Biochemist: The target is an IDEAL domain-containing protein from Bacillaceae, with this sequence: MKYEISFKENDKGLEVNVPSCISPVAILLMGDIQSNGEPWINLIHKVLKGESSYEECTGNNCTLEIKKDITKIIDNYSEDEEECIIETIELKKIIELWVRKINNI

The starting minibinder is: GVVKQERILEPVPKPDGTPWVRVYFYDVSSEGEKIPQSSKEIRASKLLSMLERHLEKLQRSKEKGGPVNQPDEAIKQLKSMIKFLKEVLQ

Predicted complex (target, then binder):
């Protein structure tokens, strides 16, 4: 994977650390996806395989603007609406890794 | 397992009287246990504008069948937080 991702289990659940340039991804995983990753993966995959050119969705914390090449992630609870741009395939890989980790705890 | 996230607002007194709040984030287990996750401090007027924009986005996402967990509960929570912030600012 392009991005260095680490996990920590504690009494609050599963925590993830991501590089600061994609910090909204951590919020998405821990706050929006949590234990239910499949619908998010399916939406991203729909764009990656060309069934849709663009998808937008909003969860409890983040908004995703999904294109085939890149995805913008916006943290709606950041004072400046902190956002990042990440390669859409890399985002899918990170979410899949999270799902594997949370399913094994 | 965790089944939803809840948010609670608490007023934060400032010496200059500017209205601030602290947003507490909790995970809620299937047994109903609230597990503290994080908090952040933010100006009430700024958070109000952010939540109004978030509510609009969340409602559109729900209409499209987006992946959000429990969208009706999430919408109700945002509306309640918006109401609270309007009272703080009045």
């Amino acid at each position: 994977m392009k991005y260095e991702i680490s996990f920590k289990e504690n009494d609050k659940g599963l925590e993830v650390n991501v590089p600061s340039c994609i910090s909204p991804v951590a919020i998405l995983l821990m706050g929006d996806i949590q234990s239910n990753g499949e619908p998010w993966i399916n939406l991203i995959h729909k764009v990656l395989k060309g069934e849709s050119s663009y998808e937008e969705c909003t969860g409890n914390n983040c908004t995703l603007e999904i294109k085939k090449d890149i995805t913008k992630i916006i943290d709606n609870y950041s004072e400046d609406e902190e956002e990042c741009i990440i390669e859409t395939i890399e985002l899918k890989k990170i979410i899949e890794l999270w799902v594997r980790k949370i399913n094994n705890i | 397992g965790v089944v939803k996230q809840e948010r609670i607002l608490e007023p934060v007194p400032k010496p200059d009287g500017t209205p601030w709040v602290r947003v507490y984030f909790y995970d809620v287990s299937s047994e109903g246990e609230k597990i503290p996750q994080s908090s952040k401090e933010i100006r009430a007027s700024k958070l109000l504008s952010m939540l109004e924009r978030h509510l609009e986005k969340l409602q559109r996402s729900k209409e499209k069948g987006g992946p959000v967990n429990q969208p009706d509960e999430a919408i109700k929570q945002l509306k309640s937080m918006i109401k609270f912030l309007k009272e703080v600012l009045q």

Structural biologist: All structures and effects on binding here are computed predictions, not measurements.

Biochemist: The first design mutates the binder with D27H, R43A and K57Q. What do the original residues touch, and what happens?

Structural biologist: D27 hydrogen-bonds to target Q34, R43 has no steady contact, and K57, in the first helix, rests against target T58 and bonds to N76. The design scores below the start. H27 only grazes target M30 and G31, while Q57 keeps T58 but bonds to T63 in place of N76. Either lost bond could contribute.

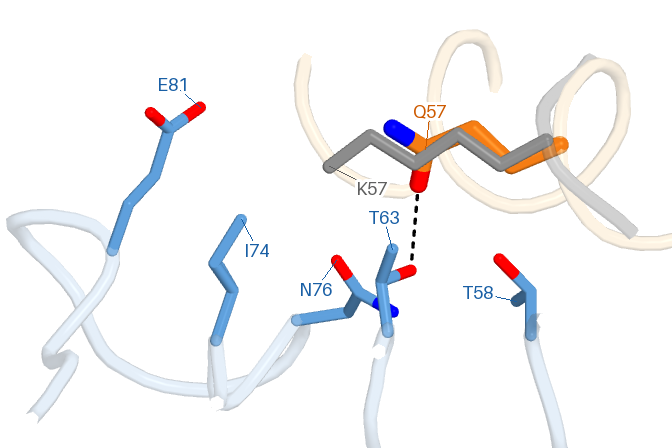
K57Q, with the old side chain gray, the new one orange, and target T58, T63 and N76 blue. Dashes in these pictures mark polar contacts in a single prediction; only those that persist from model to model count as bonds in the text.

Biochemist: What about V2I, in the loop whose backbone bonds to target S35?

Structural biologist: Predicted binding is essentially unchanged. I2 brushes target Q34 and S35 without that bond, so a larger hydrophobic side chain seems to offer little.

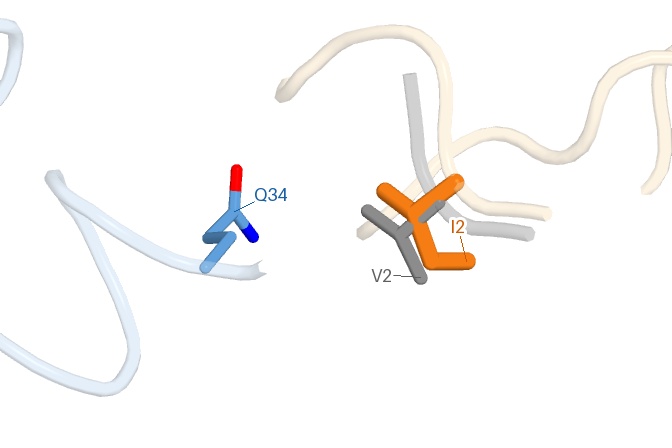
V2I beside target Q34.

Biochemist: And I35T, K40M and P67K together?

Structural biologist: In the third strand, I35 contacts target K12, and K40 bonds to the backbone of target Y77. The loop residue P67 nestles against target P39, W40, L43 and C57. This design scores far below the start. T35 keeps its contact, but M40 and K67 only skim target Y77 and P39, respectively. Losing proline's hydrophobic contacts is a plausible cause, though this design cannot isolate it.

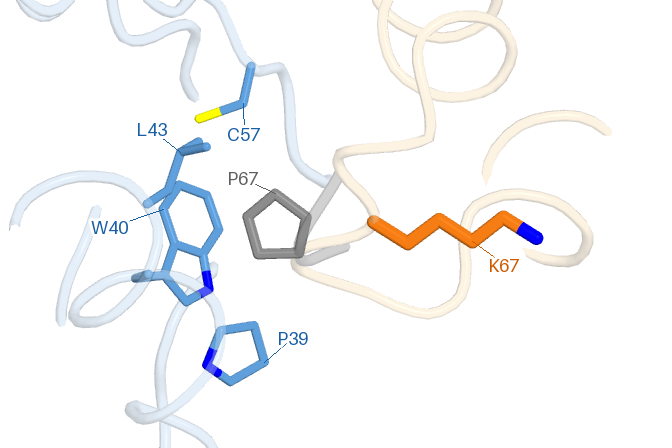
P67K with target P39, W40, L43 and C57.

Biochemist: How do K40Q, K57R and Q70S fare?

Structural biologist: The two lysines bond to target Y77 and N76, while the loop residue Q70 has no steady partner. The result is about level with the start, which remains the best design so far. Both bonds survive, and R57 adds a salt bridge to target E81, with no net benefit in this combination.

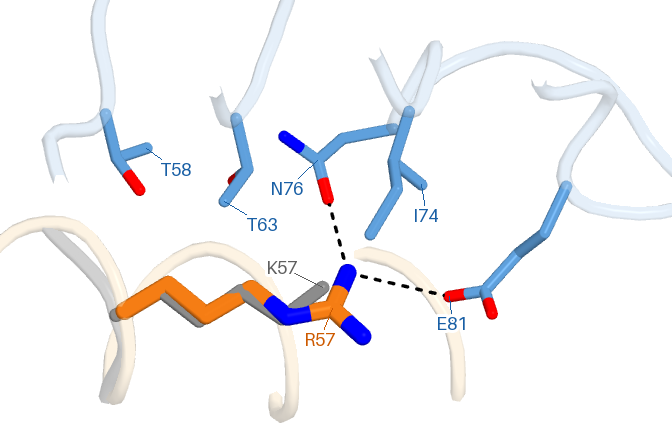
K57R among target T58, N76 and E81.

Biochemist: Binder S61, in the first helix, touches target C57 and T58 and bonds to the T58 backbone. What does S61A do?

Structural biologist: Predicted binding is weaker. Alanine still touches target T58 but has no hydroxyl for the hydrogen bond, which probably helps hold the helix in place.

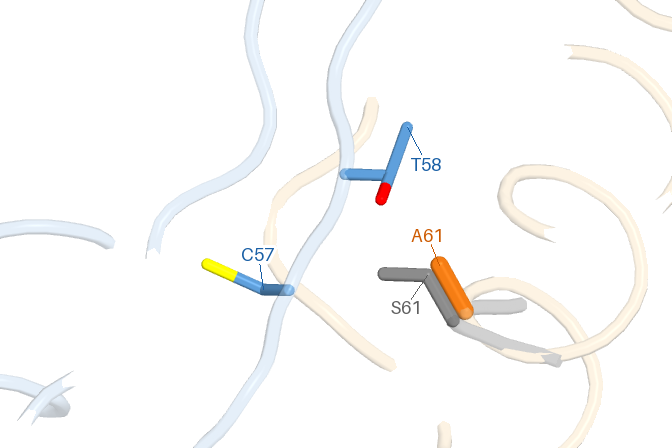
S61A beside target C57 and T58.

Biochemist: Suppose we combine Q37I, K57R and P67R?

Structural biologist: Q37, in the third strand, bonds to the backbone of target K12, K57 meets target T58 and N76, and P67 covers the hydrophobic patch. The design scores below the start. R57 bridges to target E81 again, but I37 loses contact and R67 only grazes target P39. Those losses may outweigh anything the bridge offers.

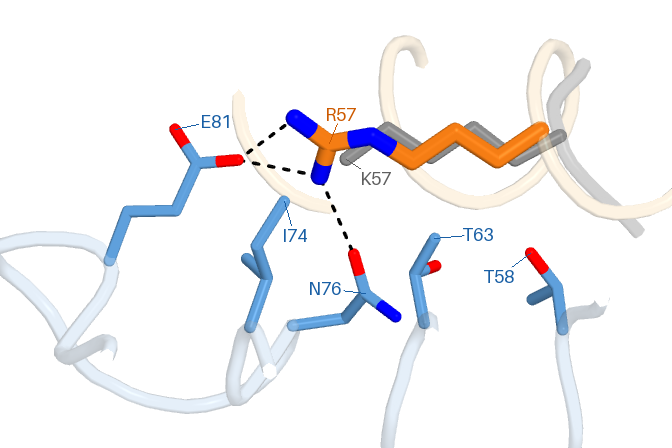
K57R with target T58, T63, I74, N76 and E81.

Biochemist: What if S61F replaces the serine that bonds to target T58?

Structural biologist: Predicted binding is much weaker. The ring lies against target E56, C57 and T58 without the hydrogen bond, and binder P67 loses target W40 and C57. Since this costs more than alanine does, the bulk probably also displaces the neighboring loop.

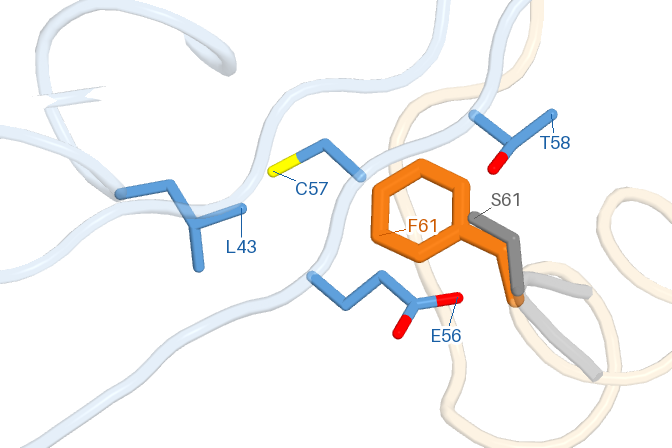
S61F with target L43, E56, C57 and T58.

Biochemist: And K40L, at the lysine bonded to the backbone of target Y77?

Structural biologist: It scores about the same as the start. Leucine's side chain cannot make that bond and hardly reaches Y77, suggesting the bond is dispensable.

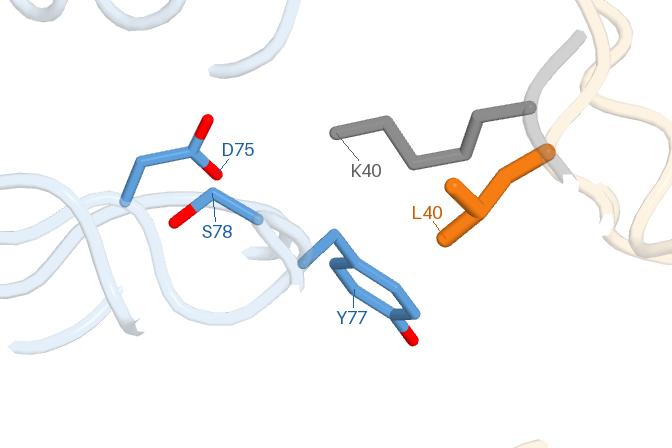
K40L near target D75, Y77 and S78.

Biochemist: Binder M50, in the first helix, lies across target Y77, S78 and E79. How does M50R do?

Structural biologist: It falls far below the start. Arginine bonds to the backbones of target S78 and E79 and reaches D80 and E81, but leaves Y77. Binder K40 and K57 also lose their hydrogen bonds. Despite the acidic neighbors, this position seems to need nonpolar contact with the tyrosine.

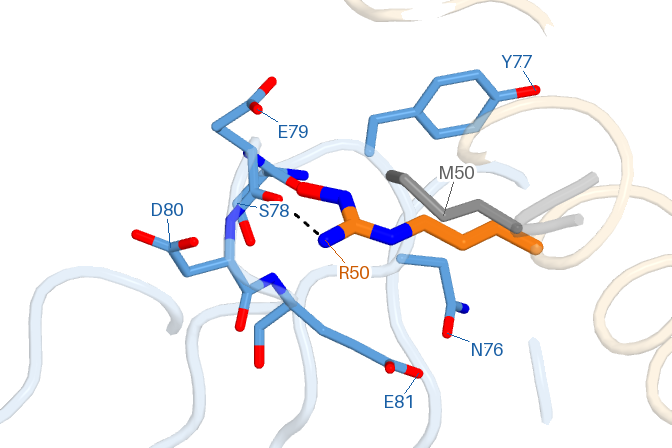
M50R along target N76 through E81.

Biochemist: What about K40M alone, again at the lysine that bonds to target Y77?

Structural biologist: Predicted binding hardly moves. Methionine rests against Y77 without the bond, further evidence that this position is tolerant.

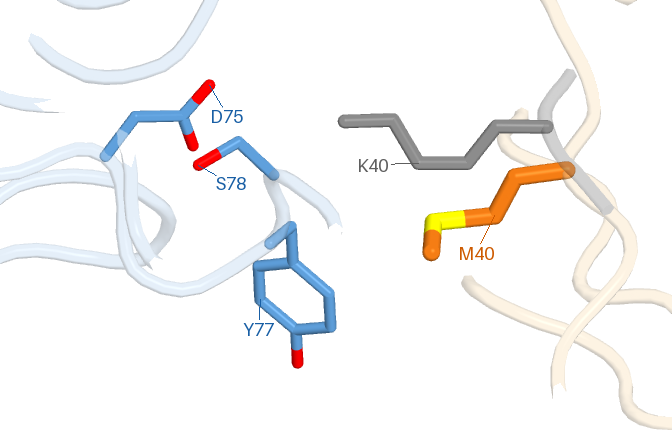
K40M near target D75, Y77 and S78.

Biochemist: And P67K alone, where proline covers target P39, W40, L43 and C57?

Structural biologist: That scores below the start. Lysine only brushes P39, although binder V68 moves onto target P39 and W40. A compact, rigid ring likely suits this patch better than a flexible, charged chain. The drop is smaller than with I35T and K40M included, so P67K does not explain all of that earlier loss.

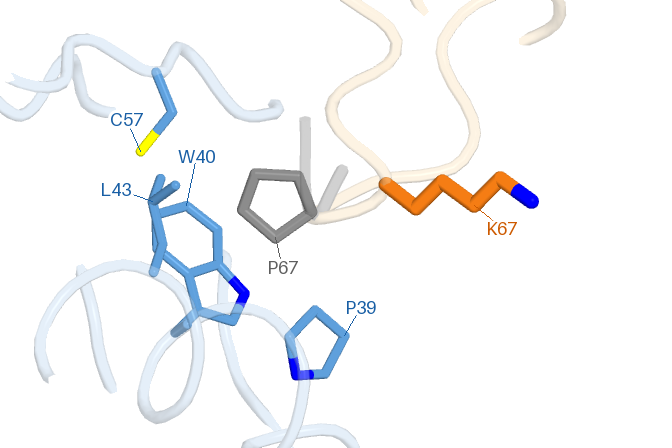
P67K beside target P39, W40, L43 and C57.

Biochemist: What does K57R do by itself, at the lysine touching target T58 and N76?

Structural biologist: It scores above the start and becomes the best design so far. Arginine keeps both contacts and adds the salt bridge to target E81. Its broad guanidinium group can serve two partners at once, which probably explains the gain. The accompanying mutations apparently masked this earlier.

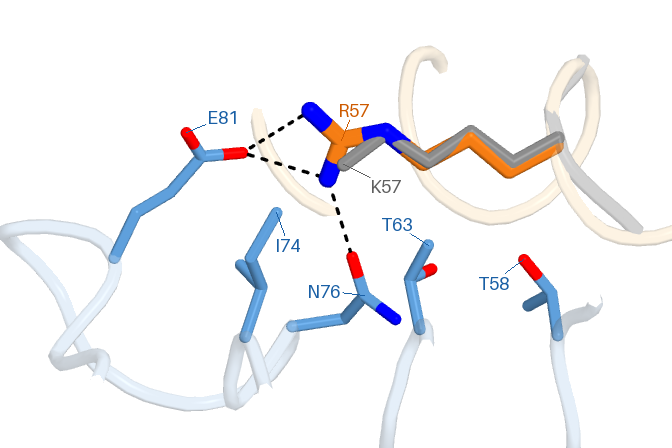
K57R with target T58, N76 and E81.

Biochemist: Keeping R57, what does V2E do to the loop bonded to target S35?

Structural biologist: Predicted binding is stronger, and E2 is carried forward. It loses the S35 bond and only skims target Q34, but the backbone of binder V3 now bonds to Q34, and binder N69 bonds to target N36. The benefit may be indirect, since glutamate's own contacts don't explain it.

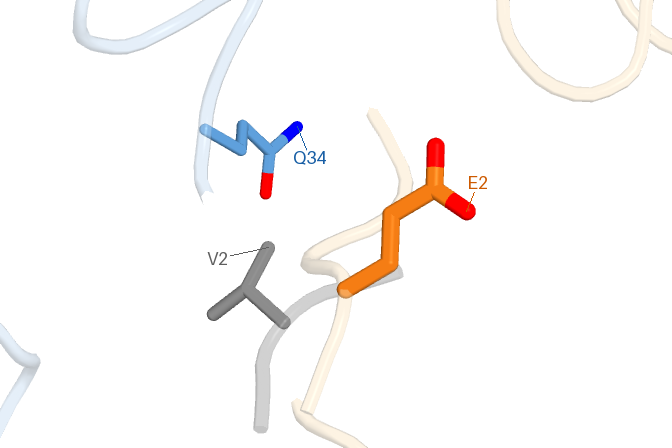
V2E beside target Q34.

Biochemist: What happens on adding V23L, G66R and L78I?

Structural biologist: V23, in the second strand, and G66, in a loop, have no steady contacts, while L78, in the second helix, grazes target Y77. The design scores above the best so far, and all three are kept. R66 lies against target L43 and C57, forms a salt bridge with E55 and bonds to the E56 backbone. L23 and I78 only brush target Y77. Arginine's mix of nonpolar stem and charged tip looks the likeliest contributor, but no design tests it alone.

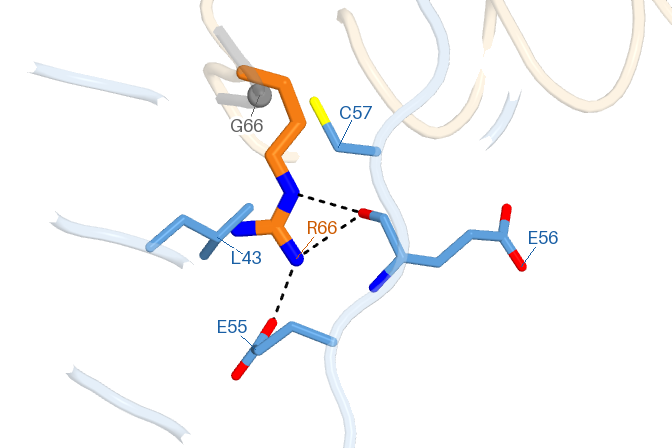
G66R with target L43, E55, E56 and C57.

Biochemist: On that background, how about M50Y, at the methionine spanning target Y77, S78 and E79?

Structural biologist: Predicted binding weakens. Tyrosine trades those contacts for a bond to the backbone of target D80, and binder I42 and K46 lose interactions with target E79. As with arginine, a new polar bond seems a poor substitute for methionine's fit.

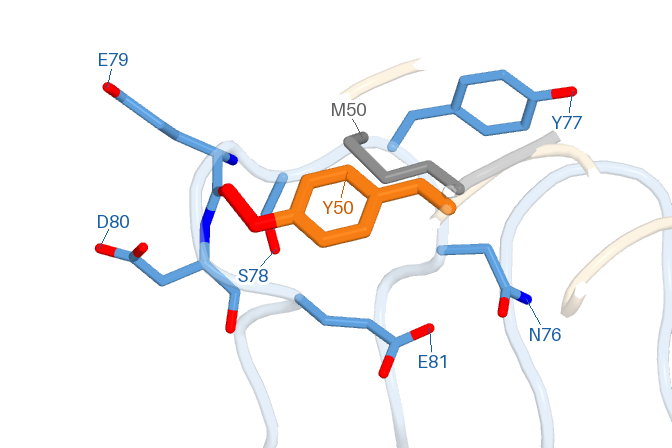
M50Y along target N76 through E81.

Biochemist: Binder I42, in the third strand, leans on target E79. What does I42V change?

Structural biologist: It scores about level with the best design so far, so isoleucine stays. Valine keeps the contact, suggesting the extra carbon matters little.

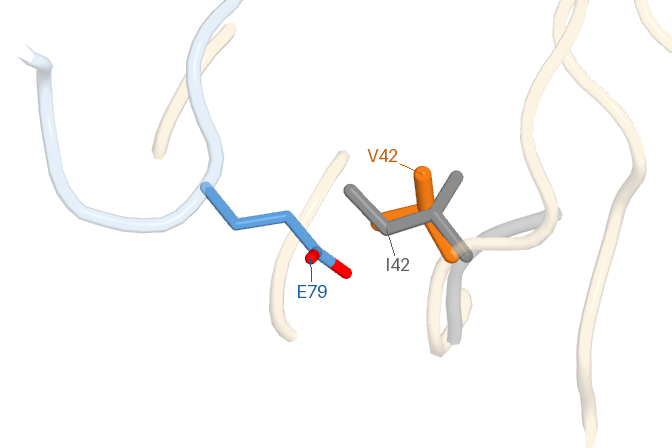
I42V beside target E79.

Biochemist: And R53N, at the first-helix arginine that forms a salt bridge with target E81?

Structural biologist: Predicted binding is similar, and the mutation is not kept. Asparagine scarcely reaches E81. Perhaps the bridge is expendable because binder R57 pairs with the same glutamate.

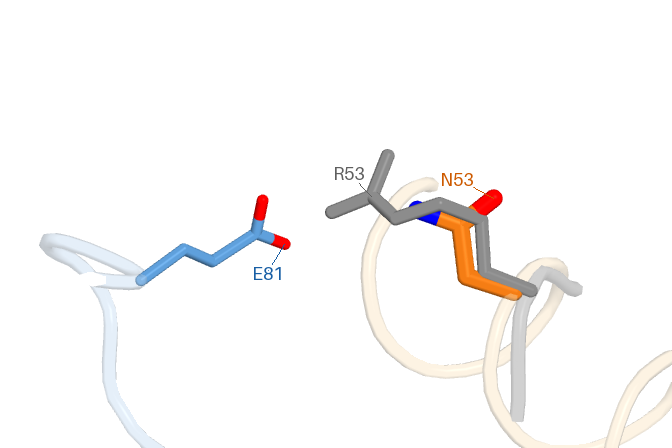
R53N beside target E81.

Biochemist: What about E2R, R7Y and I78M together?

Structural biologist: E2 bonds to target S35, and I78 grazes target Y77. R7, in the first strand, bonds to target N61, Y77 and the N60 backbone. The design scores far below the best so far. R2 gains contacts with target K12 and Q34, and M78 remains peripheral. Y7 keeps the N60 bond and still lies against Y77, but loses the bonds to N61 and Y77. Breaking that network may be costly, though the charge reversal at binder position 2 or the M78 substitution could also matter.

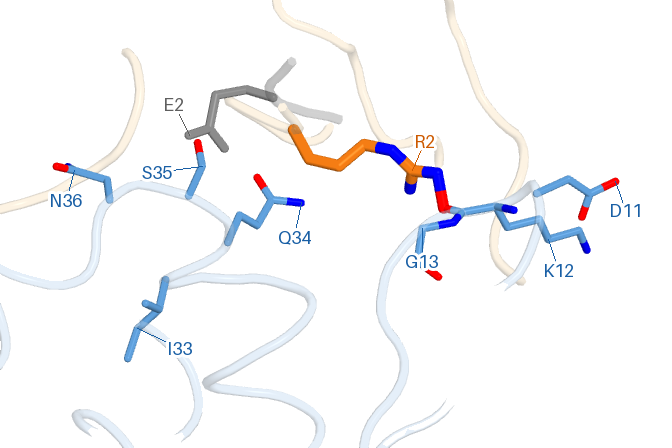
E2R with target K12, Q34 and S35.

Biochemist: Binder V68, in a loop, now only brushes target T58. How does V68R fare?

Structural biologist: It scores below the best design so far. Arginine makes the same glancing contact, so the contacts don't explain the drop.

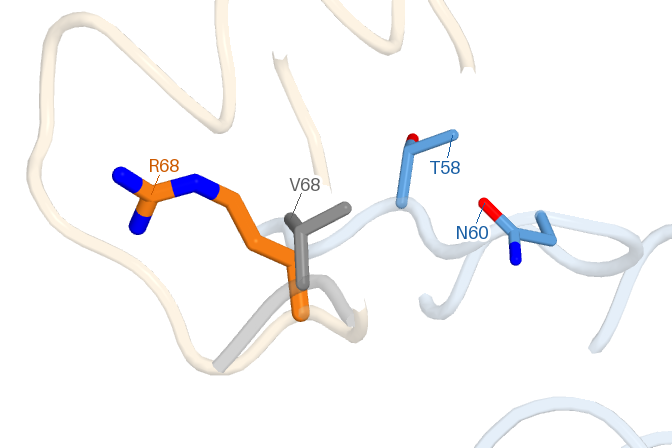
V68R near target T58 and N60.

Biochemist: Which design is best overall?

Structural biologist: The one carrying V2E, V23L, K57R, G66R and L78I, whose predicted binding is far stronger than the start's, with a confidently modelled interface: GEVKQERILEPVPKPDGTPWVRLYFYDVSSEGEKIPQSSKEIRASKLLSMLERHLERLQRSKEKGRPVNQPDEAIKQIKSMIKFLKEVLQ

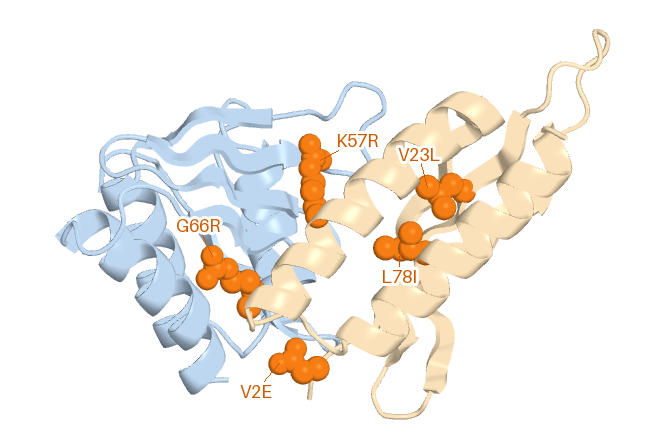
The final complex, with the target pale blue, the binder pale orange and side chains that differ from the start as orange spheres.

Biochemist: So what does this target want from a binder?

Structural biologist: The predictions favor surrounding target Y77 with the binder's nonpolar F25, M50 and L51, while R7 and H54 supply hydrogen bonds. They favor a small hydroxyl side chain at binder position 61 for the backbone of target T58, and proline at 67 for the patch around target P39 and W40. Arginine suits position 57, where it reaches target N76 and E81, and probably 66, where it reaches target E55. Glutamate is favored at position 2, for less clear reasons.

Binder positions 40, 42 and 53 tolerate the substitutions tried. The changes to avoid are arginine or tyrosine at 50, losing the hydroxyl or adding a bulky ring at 61, long positive side chains at 67 or 68, and possibly replacing R7. Positive charge appears to help where it reaches an acidic partner while preserving the nonpolar fit and hydrogen bonds already in place.